Q: What surface does this nanobody cover on its target, small ribosomal subunit protein uS11c from Nephroselmis olivacea?

The target sequence is: MARQSKRLAPRRLKRKVSKGVVHIQASFNNTIVTITDSSGGVLAWSSAGACGFRGAKKGTPFAAQTAAETAIRQCIDQGMRQADIIVQGPGNGRETAIRALQLAGVGVSLIRDITSVPHNGCRPPKQRRI

The starting nanobody, numbered sequentially along its chain, is: DVQLVESGGGLVQPGGSLRLSCVASGFTLFKYNVGWVRQAPGKGLEWVSDILGESNTFYADSVKGRFAISRDNAKNTLYLQMNRLKPEDTAVYYCARHSLVRENSEMWVDSIAGQGTQVTVSS

Predicted starting complex, target first:
Amino acid sequence: MARQSKRLAPRRLKRKVSKGVVHIQASFNNTIVTITDSSGGVLAWSSAGACGFRGAKKGTPFAAQTAAETAIRQCIDQGMRQADIIVQGPGNGRETAIRALQLAGVGVSLIRDITSVPHNGCRPPKQRRI
Amino acid sequence: DVQLVESGGGLVQPGGSLRLSCVASGFTLFKYNVGWVRQAPGKGLEWVSDILGESNTFYADSVKGRFAISRDNAKNTLYLQMNRLKPEDTAVYYCARHSLVRENSEMWVDSIAGQGTQVTVSS
């Protein structure tokens, strides 16, 4: 009996969140939206697949909008009012995901693109259009 | 019902490696926000790494490039590969499932974790 008690009582750990960070990973075949605190701990997430989109439709702007709305609603319901946005990837849903977050009523403090393509006017020779 | 069991900690010299494991029961890791947090002696909780969805990983700046999180969905097991360990990595490491909650008009992360596994990095 006593040897079981530890395995039945998981630990509870708690930390306060002051501001969110929305990470948008927009690939050609999927959009993933992750909301974290400032240290990177995950608060909420969604994806085109988690929203029910399949195949090529997972990379569409509508799927990206739906994923963004789904993820941010979880945080807005729990009191989030301010967030930074970090965008990665060349997918078609980048702008629609950002717009959906702004329309949901969260204050956007910063938008940063961390895609690995070249910056500042250089022609990206490996850009994909398919 | 929910249970997380961490293992793989130990004593290691600086520059060494360890692989932590976390077996989950009572829930499916893939469906939740899961990851690793740590607590150094006399300090608060520090977020280390999370994995979510298909294969999206996130790391604290202090461990980026040295640690790699992974998940085996068939075994419902979460891993943390820790390379190039430093004395500053000494801590109890917890595998955690995270939930967002509102208490006293403030937003909190309320996490369910196991008992942790001790990692000690010293000469």

A: It covers an extended stretch rich in arginine and lysine near the target's N-terminus, a patch of strands and loop, and the end of a helix. All structures and outcomes here are computed, not measured.

Q: The starting nanobody is our template until a better design replaces it. Its R102 rests against target Q78 and hydrogen-bonds to it through the backbone. Would swapping the template for R102Y improve our hit?

A: No, a large setback is predicted. The design cannot be placed reliably on the target, so there are no contacts to explain why.

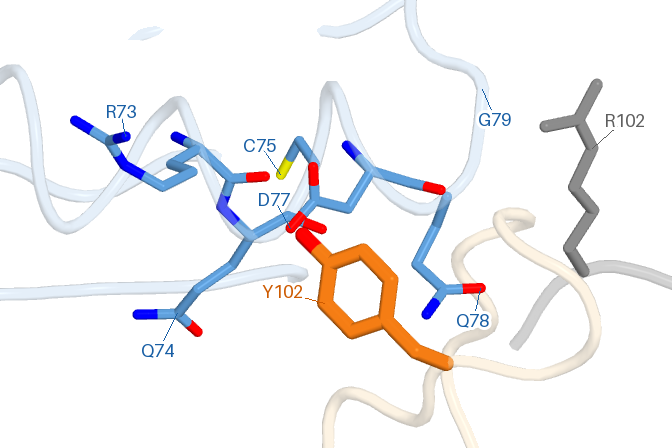
R102Y is overlaid on the template's pose near target D77, Q78 and G79, with the old side chain gray, the new one orange and target residues blue. Only one of the repeated predictions is pictured each time, with dashes for its possible hydrogen bonds; the description keeps to bonds found in a majority of the models.

Q: Binder E54 has no consistent contact with the target. Would E54I bind less well than the template?

A: No, it is expected to bind about as well. Isoleucine finds no lasting partner either, which may be why removing the charge matters little.

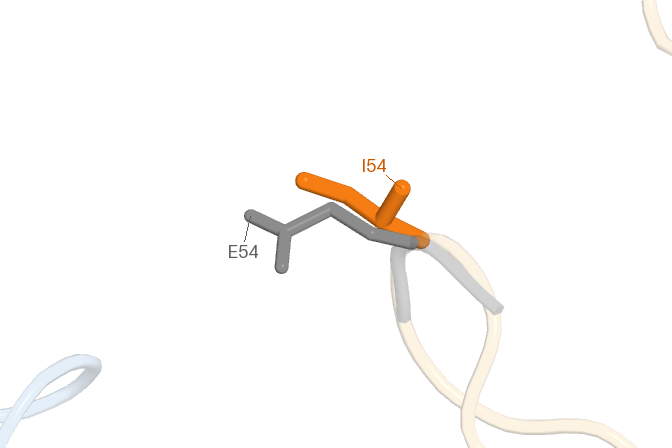
E54I is shown with the template overlaid on the new pose and no target residue close enough to draw.

Q: Back at binder R102, which leans on target Q78, is R102N likely to reinforce the interaction?

A: No, the prediction leaves it as is. Asparagine keeps the packing and backbone hydrogen bond, and adds a bond to the backbone of Q78. Arginine's charge and length appear dispensable, but the template stays.

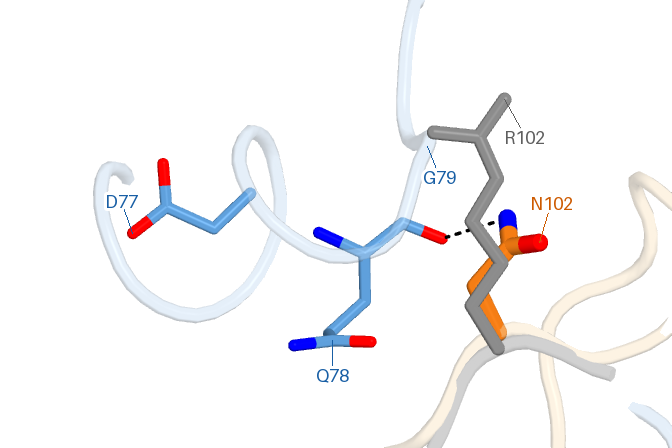
R102N is shown beside target D77, Q78 and G79.

Q: Binder F58 lies against target H23 and T34. Would F58Y be worth keeping?

A: Not especially; predicted binding barely changes. Tyrosine touches target T34 and V42, suggesting that either aromatic ring can cover this patch.

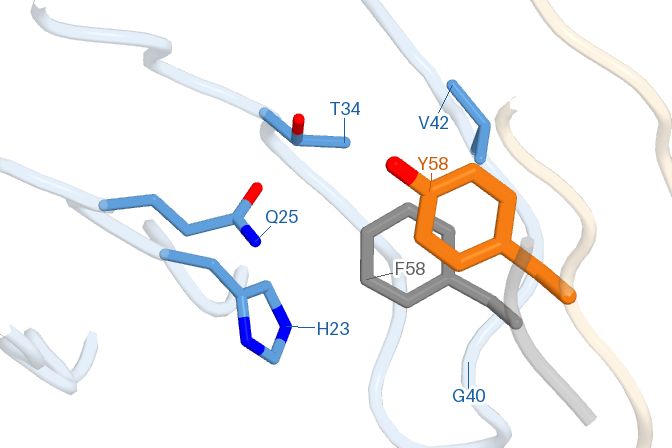
F58Y is shown with target H23, T34 and V42.

Q: Binder K31 only grazes target W45, and binder S55 has no regular partner. Is K31S/S55G a stronger binder than the template?

A: Yes, it is predicted to be stronger, and it becomes the template. Neither new residue makes a stable contact, so contacts don't explain the gain. Glycine might ease a turn in the loop, but neither substitution can be credited alone.

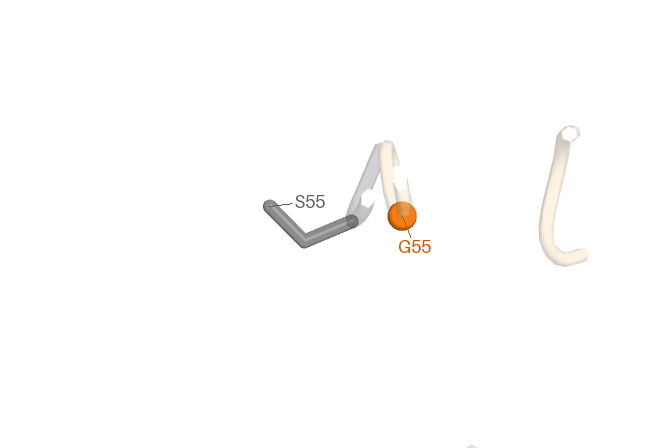
S55G is shown with the previous template overlaid on the new pose and no target residue within drawing range.

Q: Binder N56 now touches target W45, while binder S111 packs against target L13 and pairs with its backbone. Rate N56I/S111T as positive, negative or null for affinity.

A: Negative, by the prediction. I56 touches target I32 instead. T111 keeps the backbone bond, but it and binder Y94 and A113 no longer pack against L13. Threonine's branch may disturb that cluster, though either substitution could be responsible.

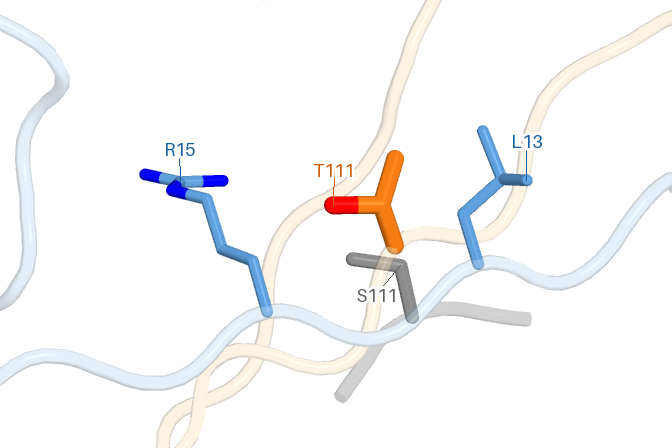
S111T is shown with target L13 and R15.

Q: Binder L100 nestles among target L43, C75 and Q78, where strand meets helix. Would trading the template for L100H improve our hit?

A: No, the computed setback is large. Histidine retains only L43 and the pose shifts, with binder M107 reaching L43 and C75 while some contacts to target R7 and L13 disappear. A polar ring probably suits this largely hydrophobic spot poorly.

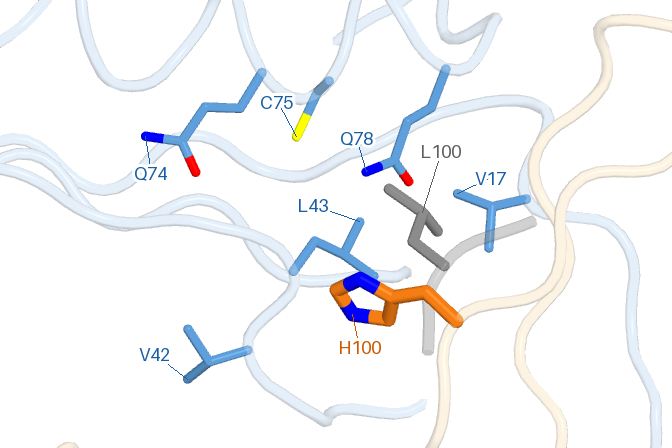
L100H is shown among target L43, C75 and Q78.

Q: Binder H98 just brushes target R15. Would H98Y bind less well than the template?

A: Yes, far less well in the prediction. Tyrosine merely skims target V42, so direct contacts explain little. The larger ring may disturb the shape of the nanobody's long binding loop.

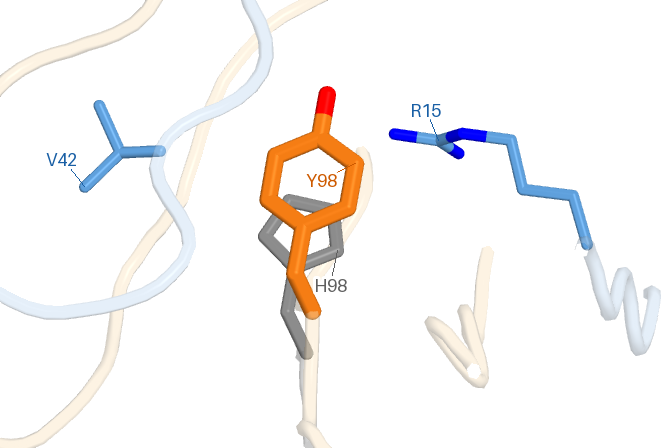
H98Y is shown with target R15 and V42.

Q: Binder L52 sits against target W45. Is L52K likely to reinforce the interaction?

A: No, it is predicted to undermine it. Lysine still touches W45; elsewhere, binder M107 gains target C75 and binder Y94 loses target L13. A charged group is probably a poorer match than leucine for this nonpolar patch.

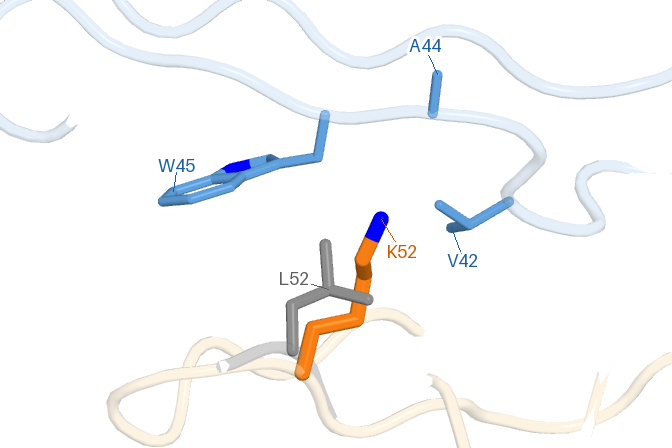
L52K is shown beside target V42, A44 and W45.

Q: In the template carrying K31S/S55G, binder E54 touches target A50. Would E54I be worth keeping here?

A: Yes, predicted binding improves, and it joins the template. Isoleucine now settles against target I32 and W45. The same substitution is neutral in the starting nanobody, so K31S/S55G may let the loop bring it to this hydrophobic surface.

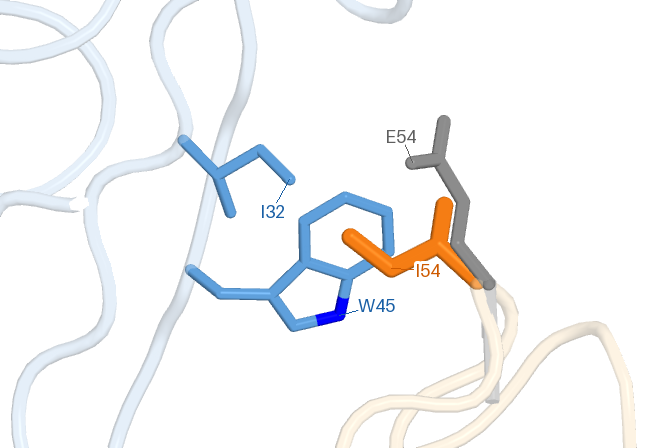
E54I is shown near target I32 and W45, with the previous template overlaid on the new pose.

Q: Binder M107 pairs backbones with target V17 and touches V17, Q78 and M80. Binder W108 lies along target K14, R15 and K16. Is M107L/W108E a stronger binder than the template?

A: No, it is modelled as weaker. Leucine preserves methionine's contacts, but glutamate touches only K16, and binder E106 stops packing there. Losing tryptophan's broad face may outweigh any charge attraction, although the two substitutions aren't separated.

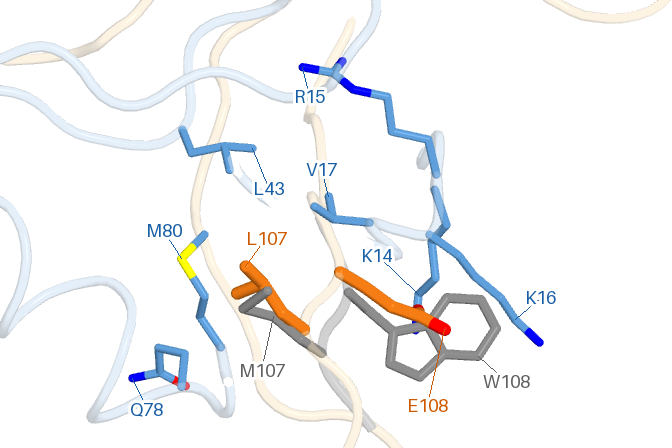
M107L/W108E is shown with target K14, R15, K16, V17, Q78 and M80.

Q: Binder L100 still contacts target L43, C75 and Q78. How does L100R rate for affinity: positive, negative or null?

A: Strongly negative, as computed. Arginine touches L43 and Q78 and bonds to the backbone of L43, but loses C75. Binder N33 also loses its bond to target W45, and binder I54 leaves target I32. As with histidine, a polar replacement seems unable to match leucine's fit.

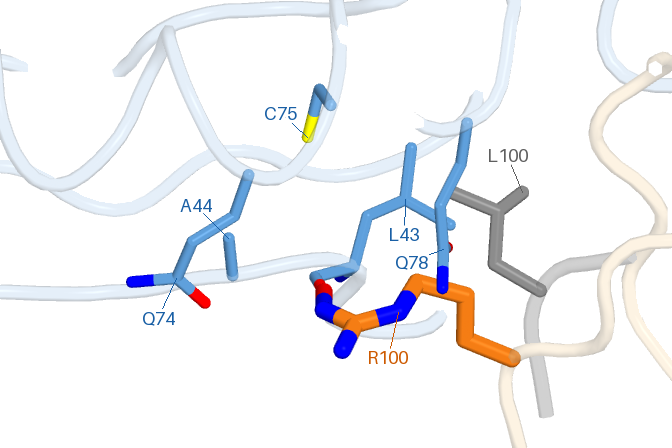
L100R is shown among target L43, C75 and Q78.

Q: Binder F58 now covers target T34, T36 and V42. Would moving to F58S improve our hit?

A: No, a major setback is expected. Serine scarcely reaches target G40 and V42, and the bond from binder N33 to target W45 goes. Since tyrosine is tolerated in the starting nanobody, the ring's broad surface is probably what counts.

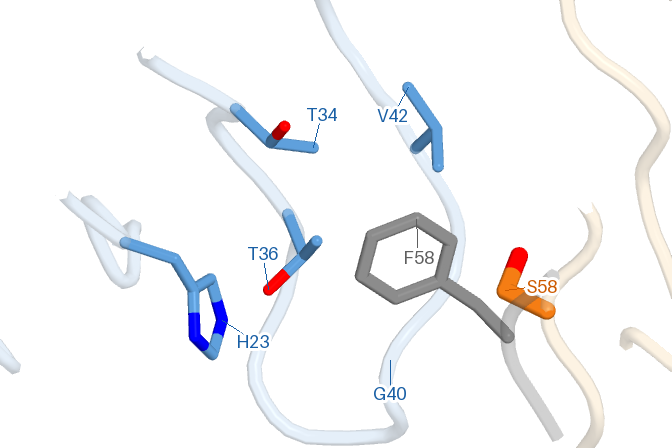
F58S is shown with target T34, T36, G40 and V42.

Q: Binder D50 touches target V42 and hydrogen-bonds to its backbone. Would D50E bind less well than the template?

A: Yes, less well, according to the prediction. Glutamate keeps both interactions, but binder W47 loses target R15 and binder F58 loses target T36, among other shifts. Accommodating the longer side chain may displace its neighbours.

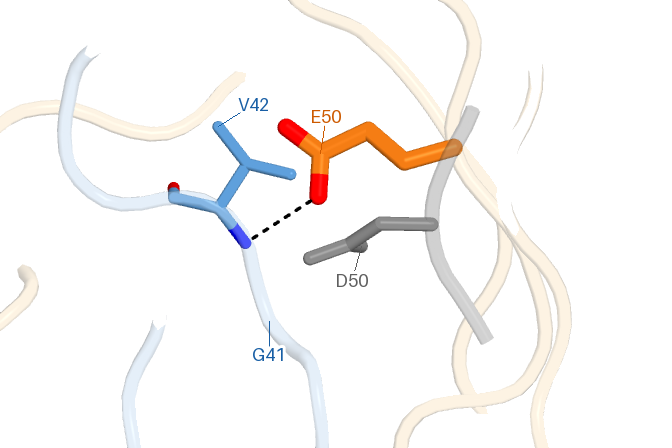
D50E is shown beside target G41 and V42.

Q: Binder L52 now meets target T34, V42 and W45. Is L52I likely to reinforce the interaction?

A: Yes, reinforcement is predicted, and this design becomes the template. Isoleucine keeps V42 and W45 and drops T34, so no added contact explains the gain. It stays hydrophobic, unlike lysine, and its branching may fit better.

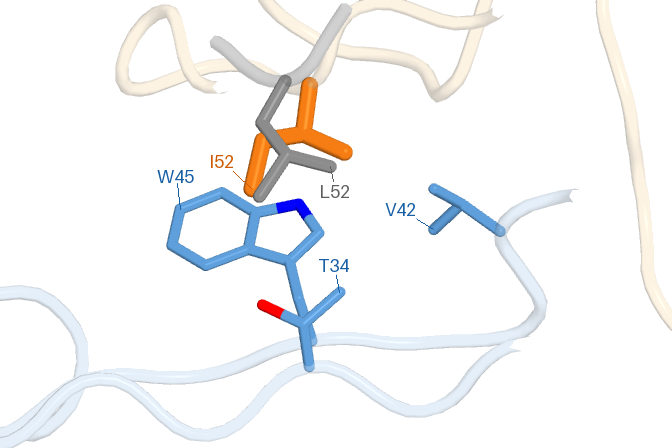
L52I is shown with target T34, V42 and W45.

Q: Binder N33 hydrogen-bonds to target W45. If N33R were adopted, would it be worth keeping?

A: No, predicted binding declines sharply. Arginine reaches target V42 and L43 and bonds to the backbone of L43, but gives up the W45 bond. Other binder residues lose contacts with target R7, L13 and R15. It may simply be too long for this site.

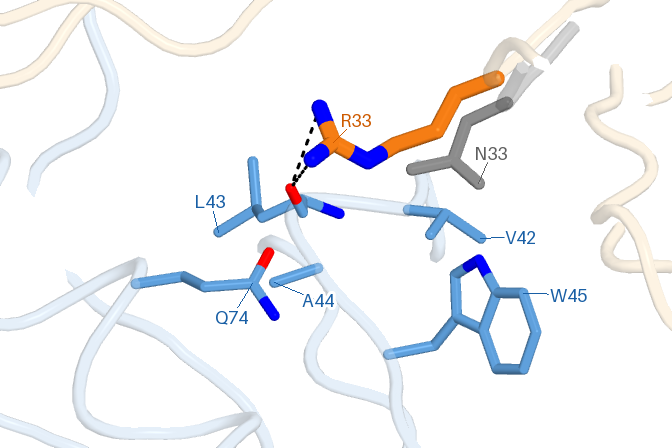
N33R is shown near target V42, L43 and W45.

Q: Binder H98 still makes only glancing contact with target R15. Is H98W a stronger binder than the template?

A: No, it is predicted to be much weaker. Tryptophan presses against target V42 and L43, but binder W47 loses target R15 and S39, and binder Q3 loses its bond to target R7. Together with tyrosine, this suggests there is little room for a bigger ring.

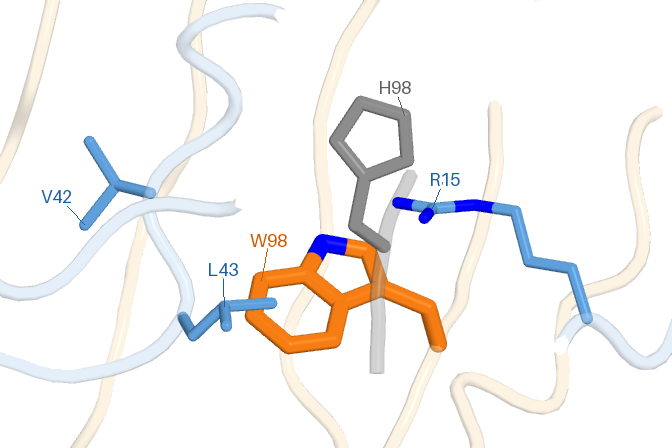
H98W is shown with target R15, V42 and L43.

Q: Which design ranks best overall?

A: The one carrying K31S/L52I/E54I/S55G. It is predicted to bind far better than the starting nanobody, and its interface is modelled with confidence.

Its sequence is: DVQLVESGGGLVQPGGSLRLSCVASGFTLFSYNVGWVRQAPGKGLEWVSDIIGIGNTFYADSVKGRFAISRDNAKNTLYLQMNRLKPEDTAVYYCARHSLVRENSEMWVDSIAGQGTQVTVSS

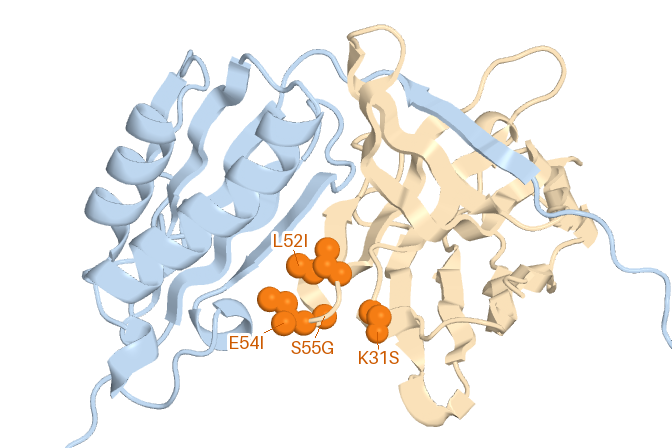
The whole final complex is shown with the target pale blue, the binder pale orange and the side chains that differ from the start as orange spheres.

Q: What does this target want from a binder?

A: The predictions favor a binder that runs alongside the basic N-terminal stretch. Binder M107, V109, S111 and A113 pair backbones with target V17, R15, L13 and R11, respectively. Binder E103, E106 and D110 form salt bridges with target K14, K16 and R12, while binder W108 supplies a broad aromatic face.

On the strands around target I32, T34, V42 and W45, they favor isoleucine at binder positions 52 and 54, the latter in company with K31S/S55G, and an aromatic ring at 58. Short polar side chains, binder N33 and D50, supply hydrogen bonds, and leucine at 100 bridges strand and helix.

They disfavor polar or charged replacements at binder position 100, lysine at 52, longer side chains at 33 and 50, larger rings at 98, serine at 58 and tyrosine at 102, as well as the pairs N56I/S111T and M107L/W108E.